# Reviewing a minibinder against a DUF4397 domain protein

The binder covers a surface made mostly of loops, with a few strand and helix residues, on a DUF4397 domain-containing protein from Bacteroidota. Alanines, prolines and phenylalanines lie among charged side chains there. The 91-residue binder meets this surface with helices 1 and 3 and adjoining loops.

Target: MKKLVRKFSFLALALVGLVSCDEKDNETPKSPTVMVFTTAEDVDAKLAGFRSTLGDSLNTKPGKTSGRREVNWDAVPATFTNTNTFPFDFFNSPDPTLPAGRKRGILFNHPGATFRISDTNFNDVDPSYSTQFATFSPAKTFATISSTVTEVTFKVPGTNQDAFVKGFGAIFSDVDLPSSTTMEFFNGDKSLGIYPVKPRSGASSFSFLGVYFPDDKVTSVKIHAGNAKIAAGSTDTATYDVVVMDDFLYNEPIANTNQ

Starting binder: MSLALLKKRVRRVIDELKYAFMEDEKQIKALKKIVDKLSEKDLKKFIKEFLKIEELAFSMINLNEKKKKKIEKLFDKLIKKFEGLAEEDEE

In silico complex, binder last:
């Protein structure tokens, strides 16, 4: 049906897109309907390609119409670090008295969700985590505590106006199982597909997945980070995979006014 | 992580925050130049002090020009402190 056909087309286009999106001379072929950037080895190299696709300019203030945004958690204040109190709207508020650098147009859904920023690799939740997780950015990582699911939505930065991006990517720490970690992309209620995150390699603690839709709007992303919650005694097994996140990357959120 | 990679990631963090409270292009350029010259030991010290200023900036409410100038002065002090270390480290 429509979702099955789209998933089948995504898989075929993703394979062709990955081959065609090498740095050389693939401009003459028809552009893919989805571009998938993923690795479990050299994350920095894959990030460079994804950044270029999102936009070369890194935006740090409201009022932009192109470029990209990134979140690496490092500037999150101490009052919201190592507690389950990180605000869902910390990175987007219309309040003009808040710093412009917090206005990144990203919101973490939903009712009853609790979010944690850690500068100890979650050691204060379970001591075993400090040797399990690593930071990709210098200091801090992110997880939803209440669930393995993090839902992301977008606003025009510094406003309450609904927005879309064209691509979103995230860095994951300690993905061990091949099916535990995914991102599903949405245009409103329409699924644009479910994309798996590769398990980390022996050479790296990290995995990266970024997806870009040249011809679609992304209004939300549902992230499944592992299959077991961050909690005391919740450690990896043959069937349990506890995963945390670091950097998020996305296009400049643009007003969704055509709908 | 290699020193070159760490410097690349720190420069990206500086870019992320360059217009939040660091609206002076000269400050941004100075911070990046310092990062490029620092030893690993001094770079880790720089990261800790830089992030403390960023955390303070991001915690501010009722933002006004006085608070913005306070943050600007803190970055000026950081730059002065680490310019000297950067020159020593580059030798």

All structures and binding changes here are computed, not measured. Each mutant is built on and compared with the reference, the best design so far. Substituted residues always belong to the binder.

## 1. Position 58

Methionine stands in place of Phe58, which rests against target Ala75, Gly101 and Arg102 from helix 3. The outcome is a large predicted gain in binding. Met58 keeps those neighbors and adds target Pro77 and Phe90, suggesting that a flexible hydrophobic chain fits this hollow better than a rigid ring. This mutant becomes the reference.

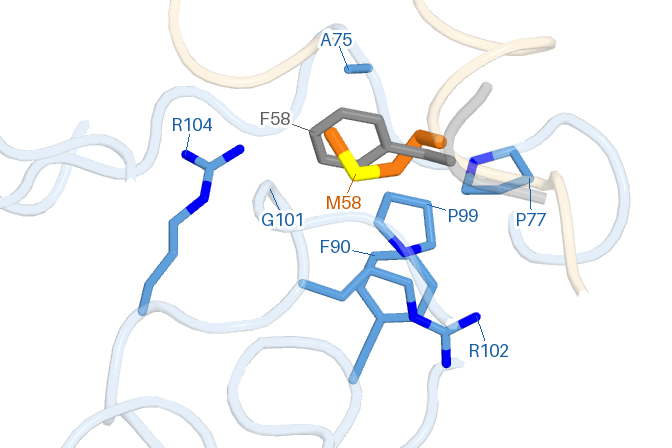
Methionine in place of Phe58 near target Ala75, Pro77, Phe90 and Arg102, with the old side chain gray, the new one orange and target residues blue. Only one of the repeated predictions is pictured each time, with dashes for its possible hydrogen bonds; the description keeps to bonds found in a majority of the models.

## 2. Position 63

This mutant has aspartate in place of Leu63, a loop residue that lies against target Pro99 and forms a backbone hydrogen bond with target Thr97. It likely binds much more loosely than the reference. Asp63 loses both interactions and only grazes Thr97, probably because a carboxylate makes a poor cover for proline's nonpolar ring.

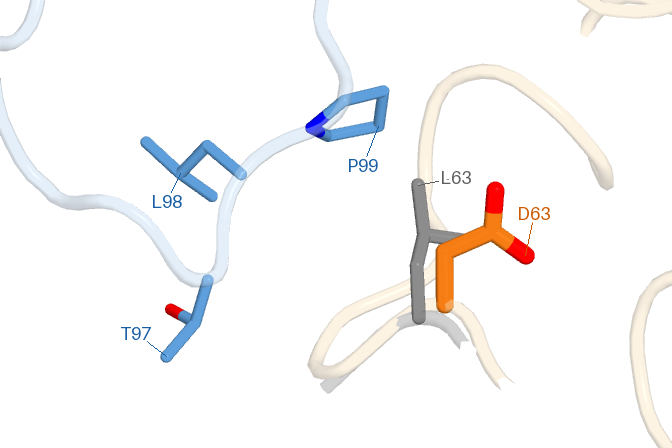
Aspartate in place of Leu63, with target Thr97, Leu98 and Pro99.

## 3. Positions 19, 47 and 51

Phenylalanine replaces Tyr19, leucine Ile47 and histidine Leu51. Tyr19 hydrogen-bonds to the target's Asn59 backbone, Ile47 skims target Pro138, and Leu51 contacts target Asp74. With these substitutions, the binder likely ranks below the reference. Phe19 loses that hydrogen bond, while Leu47 meets Pro138 and His51 bonds to its backbone. No single substitution can be blamed.

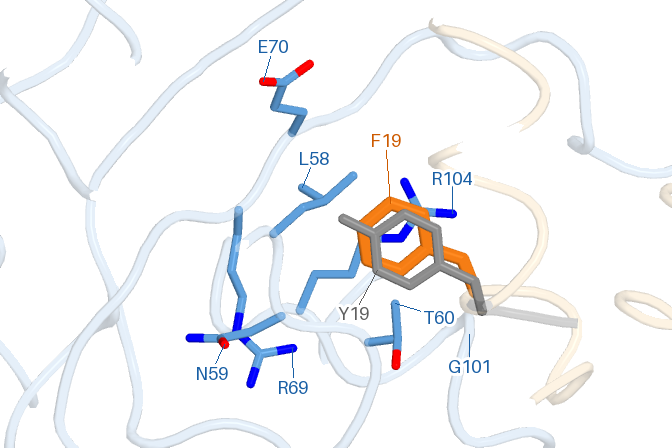
Phenylalanine in place of Tyr19, with target Leu58, Asn59, Thr60 and Gly101.

## 4. Position 59

Leucine goes in place of Ser59, which sits against target Pro77. The outcome is a large predicted loss of binding. No reliable bound arrangement emerges, so the cause is uncertain, but there may be room here only for a small side chain.

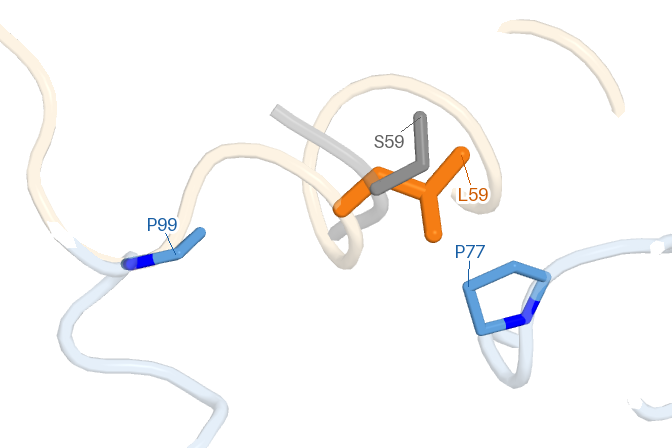
Leucine in place of Ser59, overlaid on the earlier design's pose, near target Pro77 and Pro99.

## 5. Position 61

Glutamate stands in place of Ile61, a loop residue touching target Leu98. The binder is likely tighter than the reference. Glu61 keeps that contact, and a distant salt bridge appears between binder Arg12 and target Glu70. The local contacts do not explain the gain. Glu61 is carried forward.

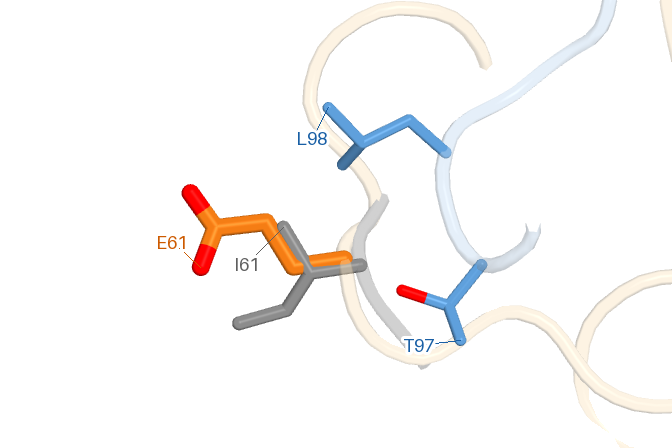
Glutamate in place of Ile61, beside target Thr97 and Leu98.

## 6. Positions 5 and 63

Alanine replaces Leu5, which brushes target Asp44, and phenylalanine replaces Leu63, the partner of target Thr97 and Pro99. With this pair, the binder likely ranks below the reference. Ala5 has no lasting target contact, Phe63 preserves both of leucine's interactions, and the binder's Arg12 salt bridge disappears. Which substitution matters is unresolved.

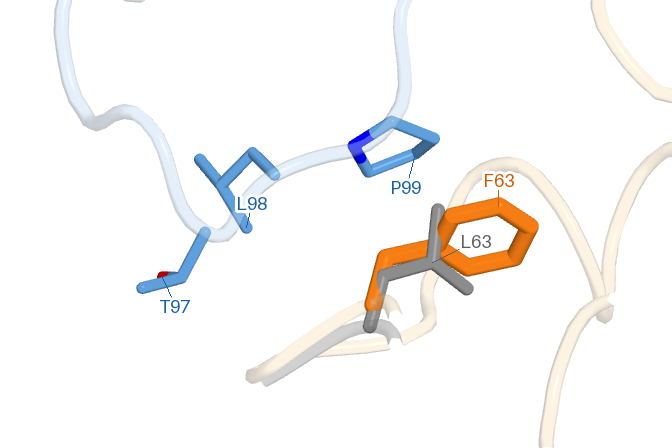
Phenylalanine in place of Leu63, with target Thr97, Leu98 and Pro99.

## 7. Positions 16, 17 and 63

Asparagine replaces Glu16, histidine Leu17 and phenylalanine Leu63. Glu16 bonds to target Asn72 and Arg104 but sits near the like charge of target Glu70. Leu17 has no stable target contact, and Leu63 holds target Thr97 and Pro99.

The outcome is no real change in predicted binding. Asn16 hydrogen-bonds to Glu70, His17 reaches target Asn72 and Ala75, and Phe63 keeps the loop contacts. Losing Glu16's salt bridge to Arg104 may offset the new bonds.

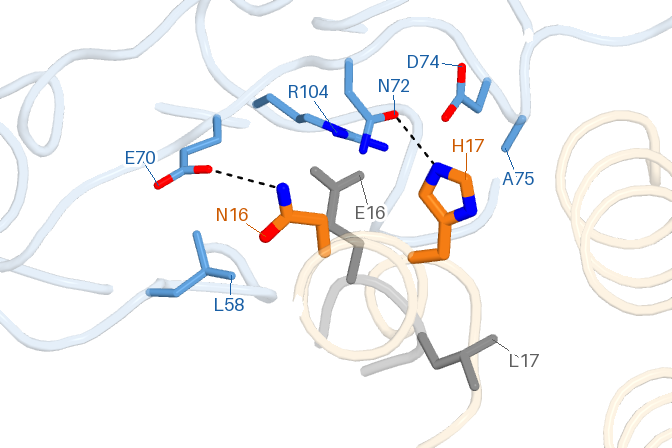
Asparagine and histidine in place of Glu16 and Leu17, near target Glu70, Asn72, Ala75 and Arg104.

## 8. Position 19

This mutant has glycine in place of Tyr19, which touches target Thr60, Gly101 and Arg104 and bonds to the target backbone at Asn59 and Gly101. It is likely on par with the reference, which stays. Gly19 merely grazes target Thr60 and Lys61, so tyrosine's contacts apparently add little net benefit.

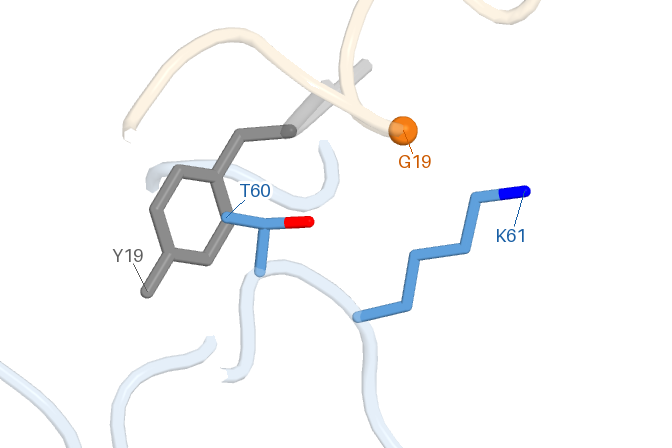
Glycine in place of Tyr19, with the old binder overlaid on the new pose, near target Thr60 and Lys61.

## 9. Position 8

Valine goes in place of Lys8, which lightly touches target Asp44 from helix 1. With valine, the binder likely ranks alongside the reference. Val8 makes no persistent target contact, suggesting that this position is peripheral.

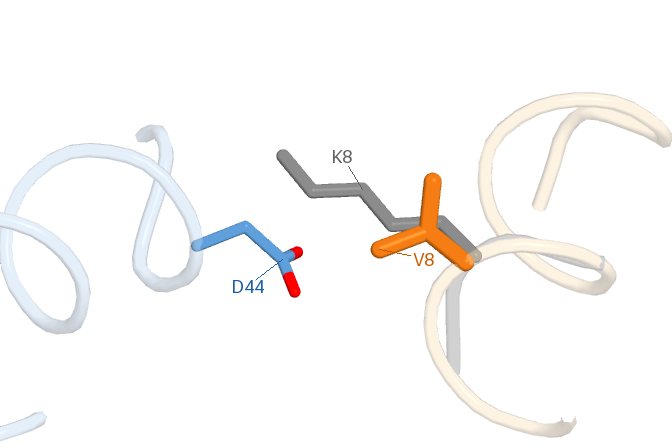
Valine in place of Lys8, near target Asp44.

## 10. Positions 20, 47 and 55

Valine replaces Ala20, glutamate Ile47 and tyrosine Glu55. Ala20 skims target Ala100 and Gly101, Ile47 rests on target Pro138, and Glu55 touches target Ala75 and pairs with target Lys140. The outcome is a large predicted loss of binding, with no dependable docked structure. Charge against proline, added bulk and removal of the salt bridge are all possible causes.

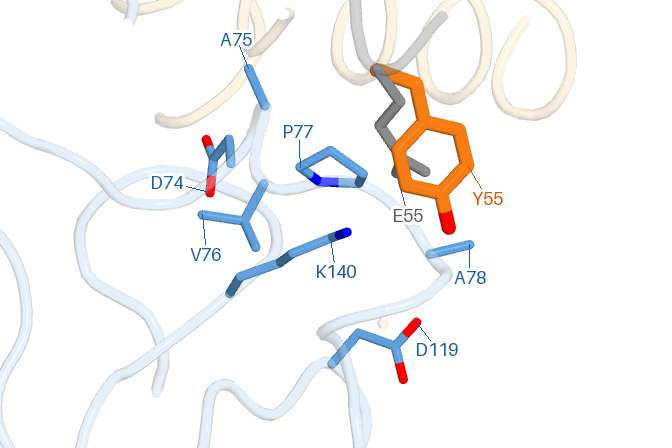
Tyrosine in place of Glu55, overlaid on the earlier design's pose, near target Ala75, Pro77 and Lys140.

## 11. Position 54

Aspartate stands in place of Glu54, which contacts target Ala75. Binding is likely on par with the reference. Asp54 still reaches Ala75, so length seems unimportant here. The binder's Arg12 salt bridge vanishes at no evident cost.

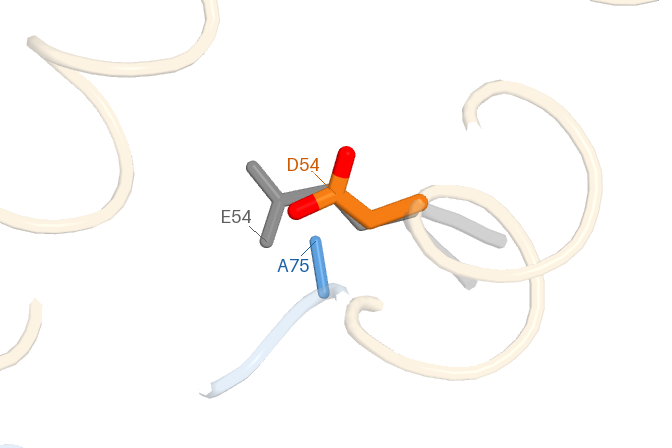
Aspartate in place of Glu54, beside target Ala75.

## 12. Positions 16 and 59

Asparagine replaces Glu16, the partner of target Asn72 and Arg104, and glycine replaces Ser59, next to target Pro77. With both, the binder likely ranks alongside the reference. Asn16 only brushes target Leu58, Glu70 and Asn72, and Gly59 makes faint contact with Pro77. Tolerance of glycine fits the idea that position 59 needs to be small.

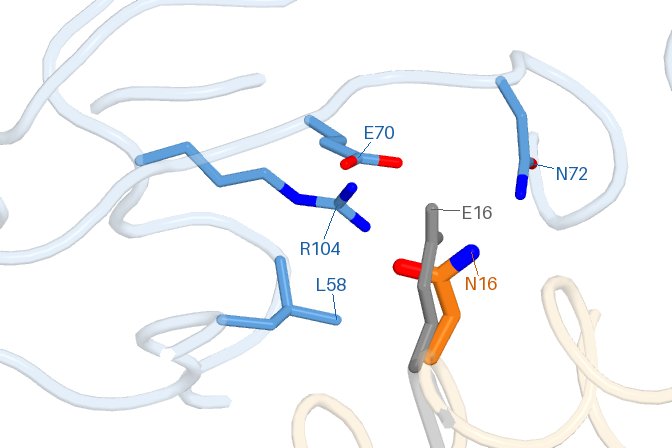
Asparagine in place of Glu16, with target Leu58, Glu70, Asn72 and Arg104.

## 13. Position 55

Aspartate goes in place of Glu55, which touches target Ala75 and forms a salt bridge with target Lys140. The outcome is a predicted loss of binding. Asp55 instead meets target Pro77 and the Ala78 backbone, while binder Met58 loses target Arg102. The shorter acid probably cannot reach Lys140.

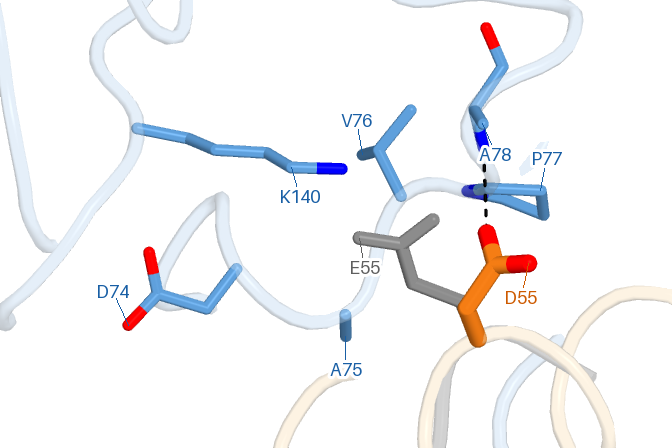
Aspartate in place of Glu55, with target Ala75, Pro77, Ala78 and Lys140.

## 14. Positions 6, 16 and 17

Lysine replaces Leu6, asparagine Glu16 and histidine Leu17. Neither leucine holds a target contact, while Glu16 bonds to target Asn72 and Arg104 near target Glu70. This mutant is likely tighter than the reference, and all three substitutions are kept.

Asn16 hydrogen-bonds to Arg104 and the Glu70 backbone. His17 bonds to Asn72 and touches target Asp74 and Ala75, while Lys6 stays clear of the target. Neutral polar groups plausibly suit this patch of mixed charge. However, mutant 7 shares this pair, differing only at binder positions 6 and 63, so the pair alone cannot take the credit.

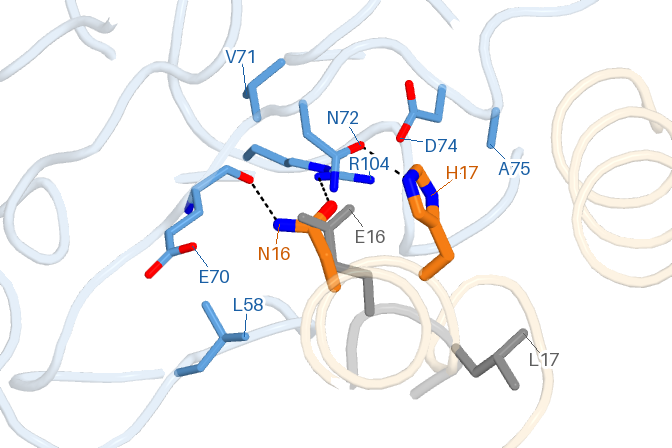
Asparagine and histidine in place of Glu16 and Leu17, among target Glu70, Asn72, Asp74, Ala75 and Arg104.

## 15. Positions 50 and 54

Tyrosine replaces Phe50, which has no regular target contact, and alanine replaces Glu54, which now only skims target Ala75. With these, the binder likely ranks above the reference, and both are carried forward.

Neither gains a contact. Instead, the backbone of binder Lys18 bonds to target Thr60 and that of binder Ala20 to target Ala100 and Gly101, while binder His17 loses its bond to target Asn72. The benefit may come indirectly, through a reseated loop.

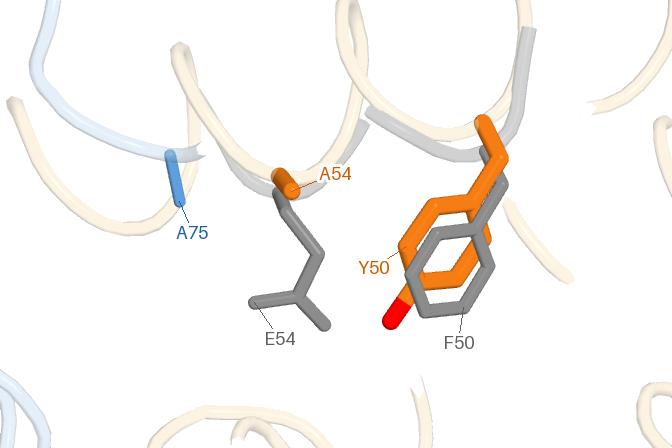
Tyrosine and alanine in place of Phe50 and Glu54, with target Ala75.

## 16. Positions 16 and 51

Tyrosine replaces Asn16, which bonds to target Glu70 and Arg104, and lysine replaces Leu51, which lies against target Asp74. The outcome is a large predicted loss of binding. Tyr16 touches target Leu58, Glu70 and Asn72 without those hydrogen bonds, and Lys51 pairs with target Asp119. Binder Val13 loses target Pro138 and binder Leu63 loses packing with target Thr97, so either substitution may be displacing the binder.

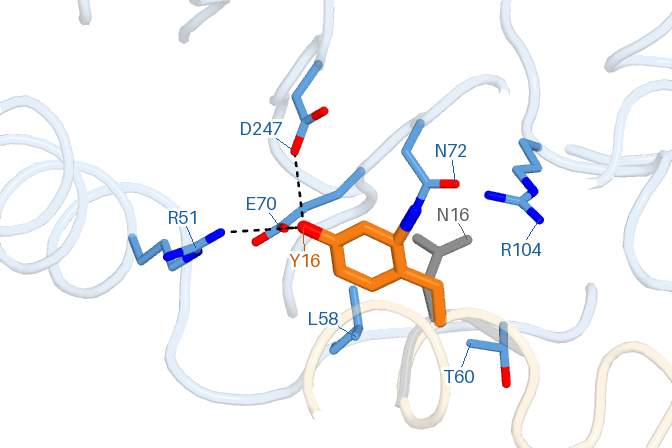
Tyrosine in place of Asn16, near target Leu58, Glu70, Asn72 and Arg104.

## 17. Positions 20 and 54

Valine replaces Ala20, whose backbone bonds to target Ala100 and Gly101, and glycine replaces Ala54, at the edge of target Ala75. The binder is likely looser than the reference. Val20 touches target Thr60 and Gly101 but loses both backbone bonds, and Gly54 still grazes Ala75. Valine may crowd the loop, or glycine may weaken helix 3.

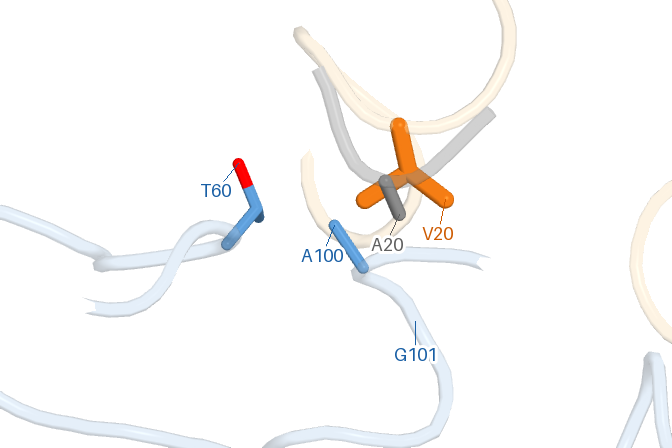
Valine in place of Ala20, with target Thr60, Ala100 and Gly101.

## The resulting design

Mutant 15 is the best overall, with a confidently modelled interface and far better predicted binding than the start. It carries Lys6, Asn16, His17, Tyr50, Ala54, Met58 and Glu61.

Sequence: MSLALKKKRVRRVIDNHKYAFMEDEKQIKALKKIVDKLSEKDLKKFIKEYLKIAELAMSMENLNEKKKKKIEKLFDKLIKKFEGLAEEDEE

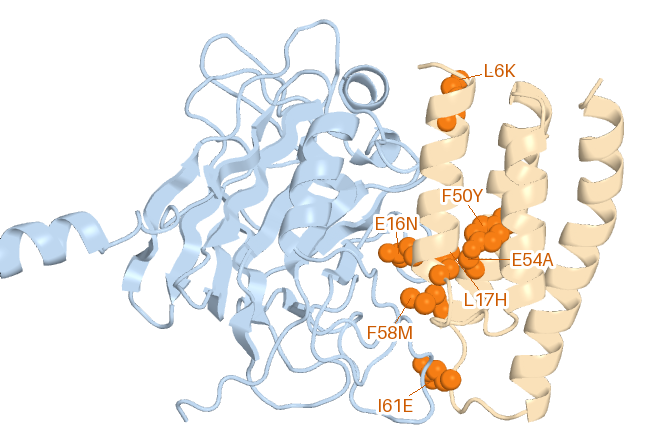
The final complex, with the target pale blue, the binder pale orange and side chains that differ from the start as orange spheres.

## What this target wants

The predictions favor a flexible hydrophobic side chain at binder position 58, among target Ala75, Pro77 and Phe90. Nearby, they favor a small residue at 59 and glutamate at 55, long enough to reach target Lys140. Position 63 suits a nonpolar residue over target Pro99, with its backbone bonded to target Thr97. Glutamate is preferred to isoleucine at 61, for unclear reasons.

On less direct evidence, they favor neutral polar residues at 16 and 17, and alanine at 20, close to the target's Ala100 and Gly101 backbone. Binder Val13 and Ile47 cover target Pro138, and binder Arg9 pairs with target Asp44, though none is tested alone. Positions 8, 19 and 54 tolerate some change.

The clearest things to avoid are bulk at 59, an acid at 63 and a shortened acid at 55. Tyrosine at 16, valine at 20 and replacements for Ile47 or Leu51 also warrant caution, though they appear only in combination with other substitutions.